# Tuning a minibinder to a winged helix-turn-helix regulator

The target is a winged helix-turn-helix transcriptional regulator from Nitrosopumilus sp., or possibly one domain of it: MALVCYHGEIPHKINQERANSILKTVLDLNRRKIIFCIKNEPKTISQISEETGLSISSVYRKIRKLDEKKLLFLSGNINLHKKREFRYKSKIRKVVVVFDKNSIDVKIYSN

The starting design is a 63-residue minibinder: NPLSPQEKREFRRFLRDNFDRIVAQAREAGEPVTPEVLAQIRRDFGEEHAEILRAIDAEDGDQ

This is the structural model for those sequences.
Amino acid sequence: MALVCYHGEIPHKINQERANSILKTVLDLNRRKIIFCIKNEPKTISQISEETGLSISSVYRKIRKLDEKKLLFLSGNINLHKKREFRYKSKIRKVVVVFDKNSIDVKIYSN
Amino acid sequence: NPLSPQEKREFRRFLRDNFDRIVAQAREAGEPVTPEVLAQIRRDFGEEHAEILRAIDAEDGDQ
């Protein structure tokens, strides 16, 4: 299995265990809904729940798992003049899998 | 699905870890995080956390 991660420019090799973890994540329907929801901008658990239709508890459990796998950017506003909320953005932008006779090639593109 | 009592404890720990990470990010960026600012931020995030817990409890259909 060829394991390559792209960060906007030059591909980087990643280990097989990391690549397999990412593949399993994007194959899970509900985790994929969340990843799509937070691919382009960071969002709160409440916003993700509203947009995906998943319950707050379901979103929390999946966000916790994604965070354990280090697949999320975390942001929050500490400015006293704005409401402070935790926001999560996917580190995964795109995953490309090429299956042929003798190999599986996996390319992972980062945000 | 409702969170178990253990999952609620894990939720509070998860949010505490997120708070610590946000404060660390701000300090690395050179933003002033005075004790007074930190105390106010803890209160604000605590209110947000309580709102999320209440929403999760409401999903249980509790009376």

The site spans helices and strands of the target. The helices supply Ile45, Ile56, Ser57, Tyr60, Arg61, Arg64 and Asp67, while the strands supply Leu74, Phe86, Tyr88 and the charged run of Lys83, Arg84 and Glu85. The binder's first helix lies along Tyr60, Leu74 and Phe86, and its second reaches from Arg84 to the target's Ile56.

All structures and binding outcomes here are computed, and none has been tested by experiment. Each mutant is compared with the reference, the best design up to that point.

## Ile41Trp

Against the starting design, Ile41Trp is predicted to win on binding. In the binder's second helix, Ile41 touches the target's Ile78 and Arg84, whereas tryptophan rests against Arg84 alone.

The surroundings rearrange too. The binder's Glu31 gains a salt bridge to Arg84, and its Asp44 trades its own bridge for a hydrogen bond to that residue's backbone and contact with Lys83. Other contacts with the target's Ile78 and Leu80 disappear. A broad aromatic ring is a good partner for arginine, which may explain the gain. Trp41 is carried forward.

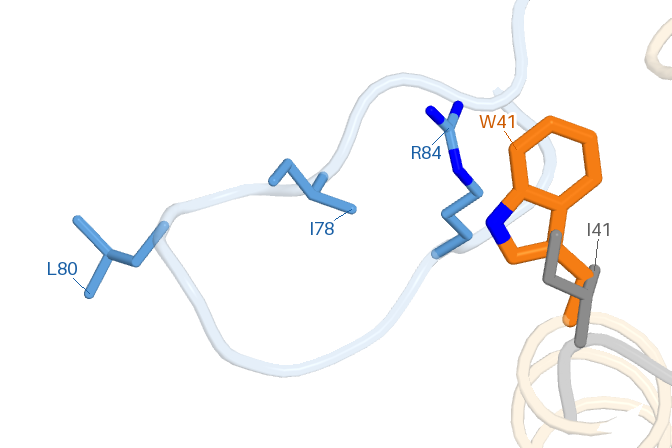
Ile41Trp beside the target's Ile78, Leu80 and Arg84, with the old side chain gray, the new one orange and target residues blue. Only one of the repeated predictions is pictured each time, with dashes for its possible hydrogen bonds; the discussion ignores those that don't recur across predictions.

## Ile52Val

With Ile52Val, the binder is predicted to hold the target about as tightly. Ile52, in the second helix, only grazes the target's Ile45 and Ile56, and the shorter valine grazes just Ile56. So marginal a contact probably leaves little to lose. The reference stands.

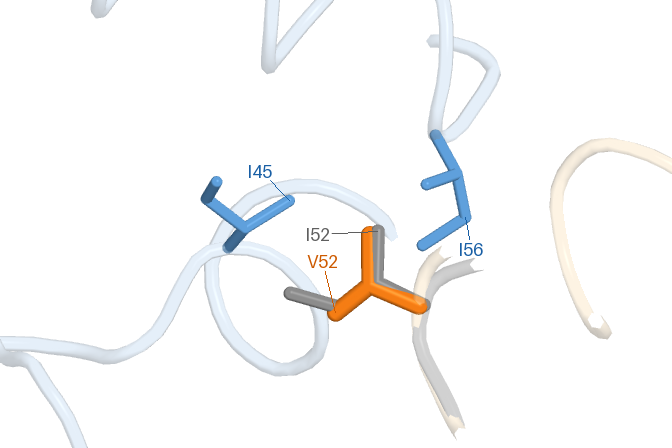
Ile52Val with the target's Ile45 and Ile56.

## Ile22Gln/Glu59Leu

The predicted affinity of Ile22Gln/Glu59Leu comes out far behind the reference. Ile22, in the first helix, covers the target's Leu74, Ser75, Gly76 and Phe86, but glutamine reaches only Leu74. Glu59, in the second helix, hydrogen-bonds to the target's Ser57 and the backbone of its Ile56. Leucine still touches Ile56 but loses those bonds, although the binder's Asp60 picks up Ser57.

A polar group arrives on a largely nonpolar patch while a nonpolar group displaces hydrogen bonds. Either could be costly, and the pair cannot tell us which. Neither change is kept.

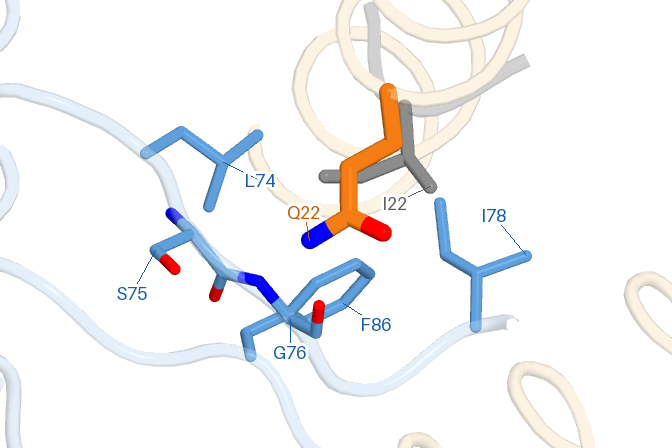
Ile22Gln with the target's Leu74, Ser75, Gly76, Ile78 and Phe86.

## Ala55Glu

With Ala55Glu in place, the modelled binder matches the reference. Glutamate keeps this second-helix position against the target's Ile56 and adds a hydrogen bond to Ser46. That bond may only repay the cost of taking a carboxylate partly out of water. Ala55 stays.

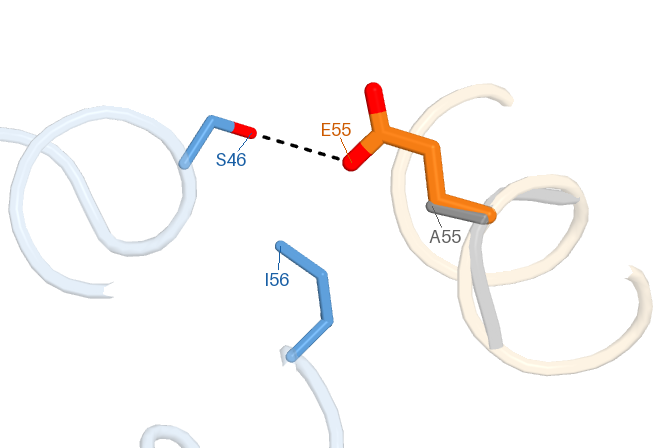
Ala55Glu near the target's Ser46 and Ile56.

## Glu31Arg/Glu51Ile

Against the reference, Glu31Arg/Glu51Ile is expected to tie on binding. Glu31, in a binder loop, gives up its salt bridge to the target's Arg84, and arginine instead hydrogen-bonds to Asn79 and the backbone of Ile78. In the second helix, Glu51 loses its bridge to the target's Lys83, which isoleucine hardly reaches.

Meanwhile the binder's Asp44 recovers its bridge to Arg84. The exchanges may cancel, suggesting that this edge allows several polar arrangements. The reference is unchanged.

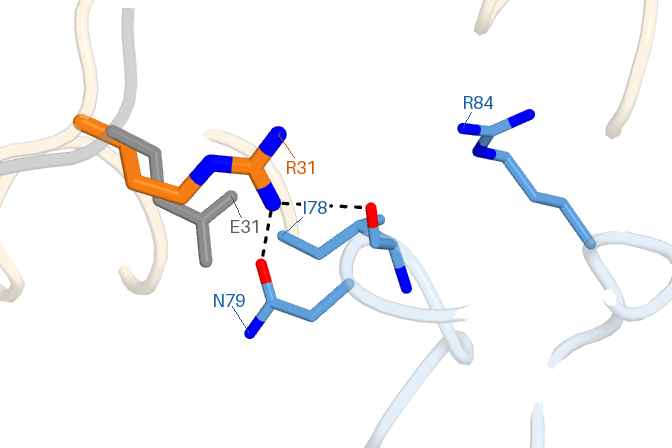
Glu31Arg with the target's Ile78, Asn79 and Arg84.

## Phe11Gln/Phe45Thr

With Phe11Gln/Phe45Thr, the binder is predicted to bind about as well as the reference. In the first helix, glutamine stays against the target's Tyr60 but loses the hydrogen bond made by Phe11's backbone. In the second, Phe45 spans the target's Arg84, Glu85 and Phe86, while threonine meets only Phe86.

Removing two aromatic rings might seem expensive. New contacts elsewhere, including the binder's Ile22 with Arg84 and Ile52 with the target's Ile45, may compensate. The pair is not adopted.

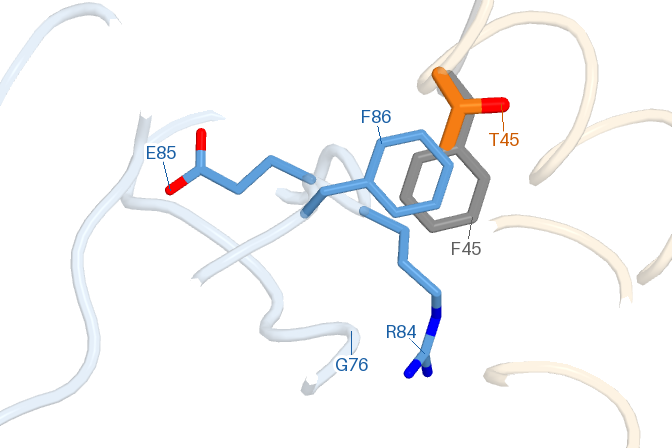
Phe45Thr with the target's Gly76, Arg84, Glu85 and Phe86.

## Glu48Gln

The computed affinity of Glu48Gln comes out ahead of the reference. Glu48, in the second helix, lies against the target's Glu85 and hydrogen-bonds to the backbone of Phe86. Glutamine preserves both interactions and also rests against Phe86.

The likely benefit is removing a negative charge beside another while keeping shape and hydrogen bonding. It comes even though the binder's Glu51 now approaches Glu85 and its Glu31 loses the bridge to Arg84. Gln48 joins Trp41 in the reference.

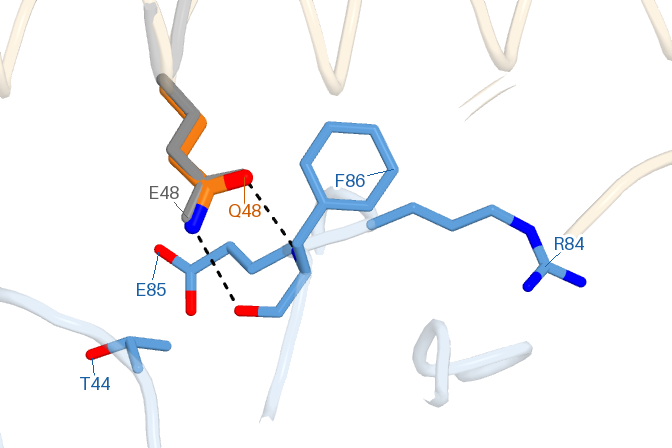
Glu48Gln with the target's Thr44, Arg84, Glu85 and Phe86.

## Phe11Leu/Leu15Phe

With Phe11Leu/Leu15Phe in place, the binder is predicted to outbind the reference. The pair moves an aromatic ring one turn along the first helix. Leu11 retains both the packing and the backbone hydrogen bond with the target's Tyr60. Leu15 touches only the target's Phe86, whereas Phe15 also reaches Ile45, and the binder's Phe19 now meets Phe86 too.

Fuller coverage of this hydrophobic patch is a plausible cause, but neither change can be credited alone. Both are carried forward.

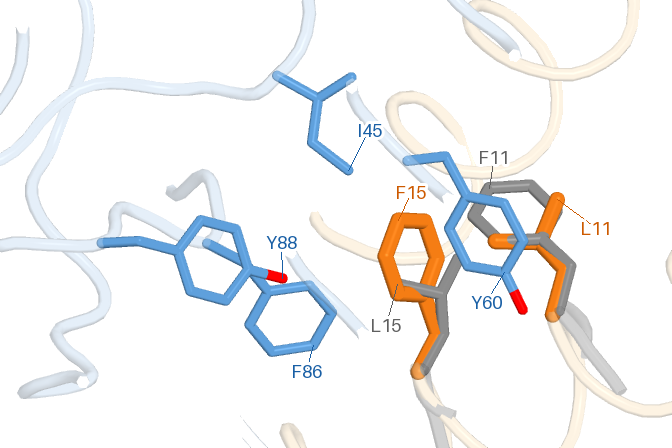
Phe11Leu and Leu15Phe with the target's Ile45, Tyr60, Phe86 and Tyr88.

## Arg21His/Glu47Asp

Against the new reference, Arg21His/Glu47Asp is predicted to draw level on binding. In the first helix, histidine keeps Arg21's contact with the target's Leu74 but loses its salt bridge to Asp67. In the second, the shorter Asp47 still pairs with the target's Lys83, though it no longer lies along it. Water competes well for surface charges, so the lost bridge may be worth little. Neither change is kept.

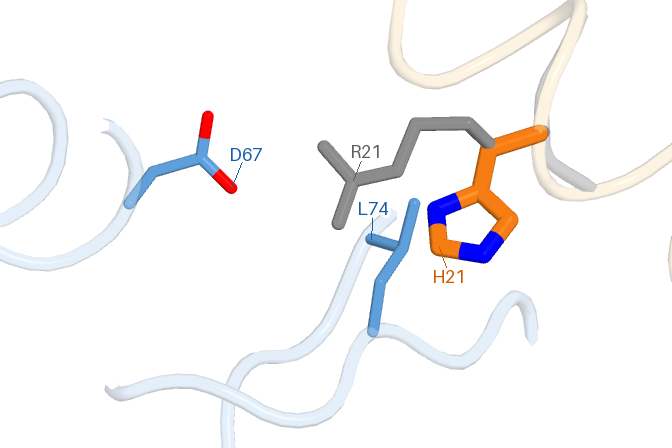
Arg21His beside the target's Asp67 and Leu74.

## Asn1Tyr

With Asn1Tyr, the modelled binder holds the target just as tightly. The binder's first residue hydrogen-bonds to the target's Ser57 and Arg61 through its backbone, so those bonds survive the swap. The ring adds contact with Arg61, perhaps of little value at a potentially mobile chain end. Asn1 stays.

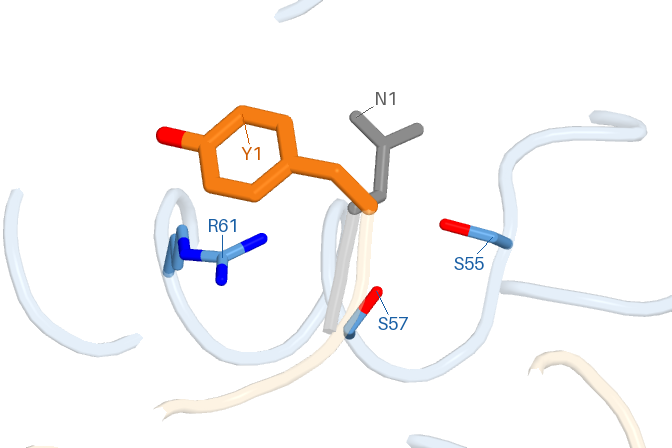
Asn1Tyr with the target's Ser55, Ser57 and Arg61.

## Asn18Glu

The predicted affinity of Asn18Glu falls behind the reference. Asn18, in the first helix, sits against the target's Leu74 and Phe86 and hydrogen-bonds to Tyr88. Glutamate keeps that bond and the Leu74 contact, but leans on Tyr88 in place of Phe86.

The binder also settles differently, gaining some contacts while losing its backbone hydrogen bonds to the target's Ser57 and Tyr60. A longer, charged side chain probably fits poorly among these nonpolar and aromatic neighbors. Asn18 is retained.

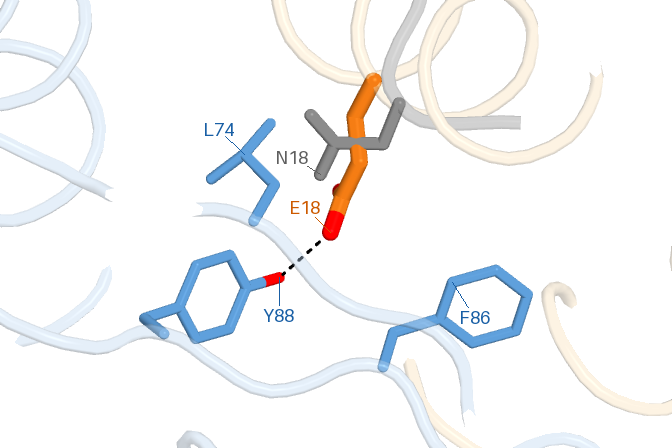
Asn18Glu among the target's Leu74, Phe86 and Tyr88.

## Ile52Leu

With Ile52Leu in place, the binder is expected to match the reference. By now the binder's Ile52 rests against the target's Ile45, and leucine does the same. The binder's Phe15 loses Ile45 and its Glu59 loses the bond to Ser57, with no clear net cost. As with valine, a similar aliphatic group seems sufficient. The reference stands.

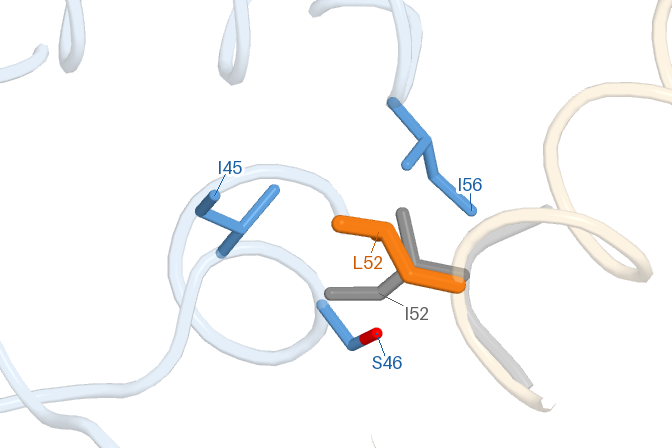
Ile52Leu with the target's Ile45, Ser46 and Ile56.

## Arg21Asp/Glu47Asp

Against the reference, Arg21Asp/Glu47Asp is a predicted tie. Asp21 still touches the target's Leu74 but cannot pair with Asp67, while Asp47 again keeps its bridge to Lys83. Even charge reversal is tolerated, strengthening the inference that Arg21's bridge is dispensable.

The binder's Phe15 also loses the target's Ile45, and its Phe19 loses Phe86, so those contacts may not fully explain the earlier gain. The pair is set aside.

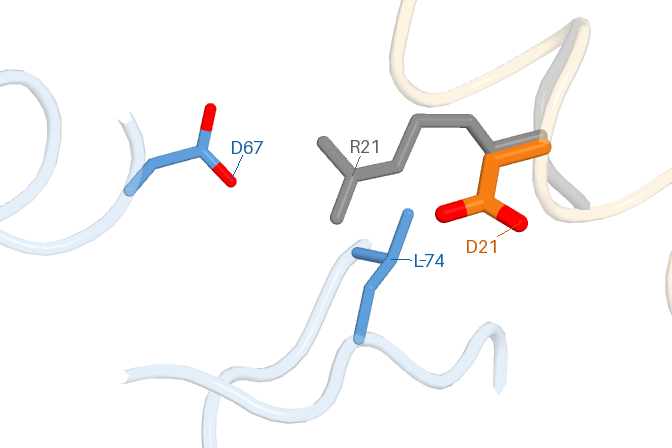
Arg21Asp beside the target's Asp67 and Leu74.

## Glu59Gln

With Glu59Gln, the binder is predicted to bind equally tightly. Like glutamate, glutamine lies against the target's Ser55 and Ile56 and hydrogen-bonds to the Ile56 backbone. The bond to Ser57 passes to the binder's Asp60. A negative charge therefore seems unnecessary at position 59. The reference keeps Glu59.

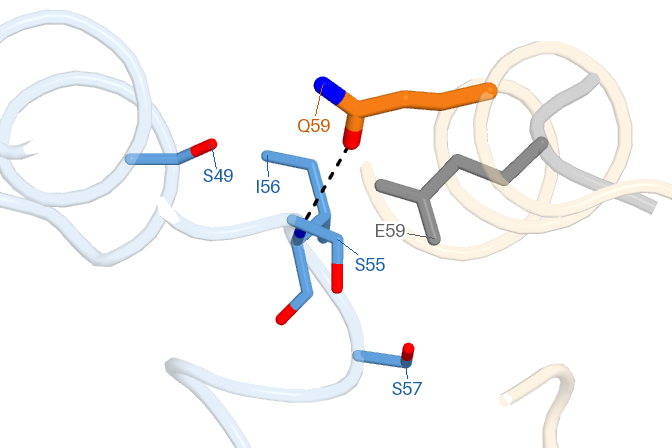
Glu59Gln with the target's Ser49, Ser55, Ile56 and Ser57.

## Ile22Val

The computed affinity of Ile22Val comes out even with the reference. Valine holds on to the target's Leu74 and Phe86, exchanging Ser75 for Gly76, although the binder's Phe15 and Phe19 again lose Ile45 and Phe86, respectively. Unlike glutamine, it remains nonpolar and keeps the Phe86 contact, which may be what this position needs. Ile22 stays.

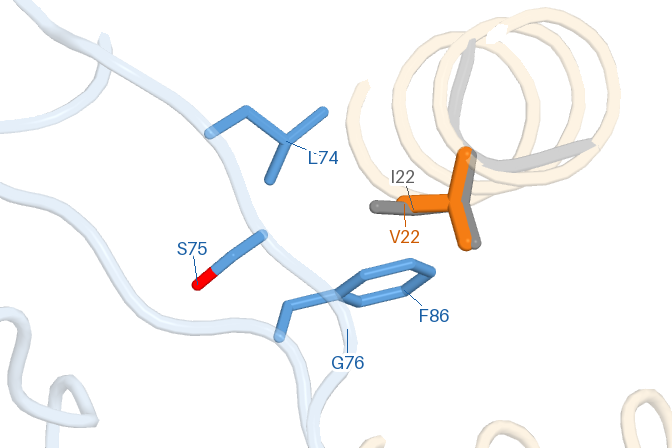
Ile22Val with the target's Leu74, Ser75, Gly76 and Phe86.

## Asn1Phe

With Asn1Phe in place, the modelled binder performs like the reference. As with tyrosine, the backbone bonds to the target's Ser57 and Arg61 remain, and the ring settles against Arg61. The backbone seems to do the useful work here, and the change is not kept.

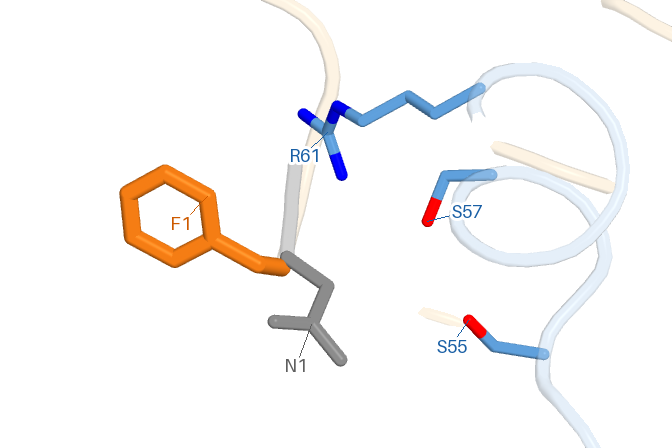
Asn1Phe with the target's Ser55, Ser57 and Arg61.

## The resulting design

The best design is Phe11Leu/Leu15Phe/Ile41Trp/Glu48Gln, predicted to bind far better than the start and with a confidently modelled interface: NPLSPQEKRELRRFFRDNFDRIVAQAREAGEPVTPEVLAQWRRDFGEQHAEILRAIDAEDGDQ

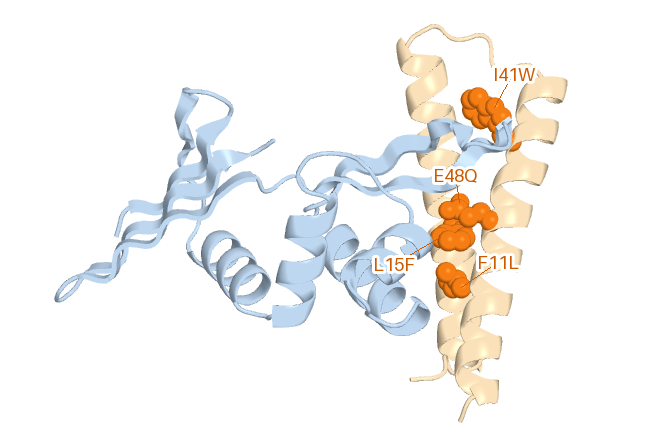
The final complex, with the target pale blue, the binder pale orange and side chains that differ from the start shown as orange spheres.

## What the target wants

The predictions favor nonpolar coverage of the target's Ile45, Tyr60, Leu74 and Phe86. On the binder, that means Leu11 and Phe15 together, with a branched hydrophobic residue at 22 and a small neutral Asn18 bonding to Tyr88. Binder Phe14 also contacts the target's helix broadly, though it is never varied.

Along the target's charged strand, the models prefer Trp41 against Arg84 and neutral Gln48 beside Glu85, bonded to the Phe86 backbone. At binder position 59, either glutamate or glutamine can bond to the backbone of the target's Ile56. Binder positions 1, 21, 52 and 55 tolerate the alternatives tried, and extra contacts there bring no predicted gain.

The predictions argue against glutamate at binder positions 18 and 48 and, most strongly, against combining a polar glutamine at 22 with a nonpolar leucine at 59.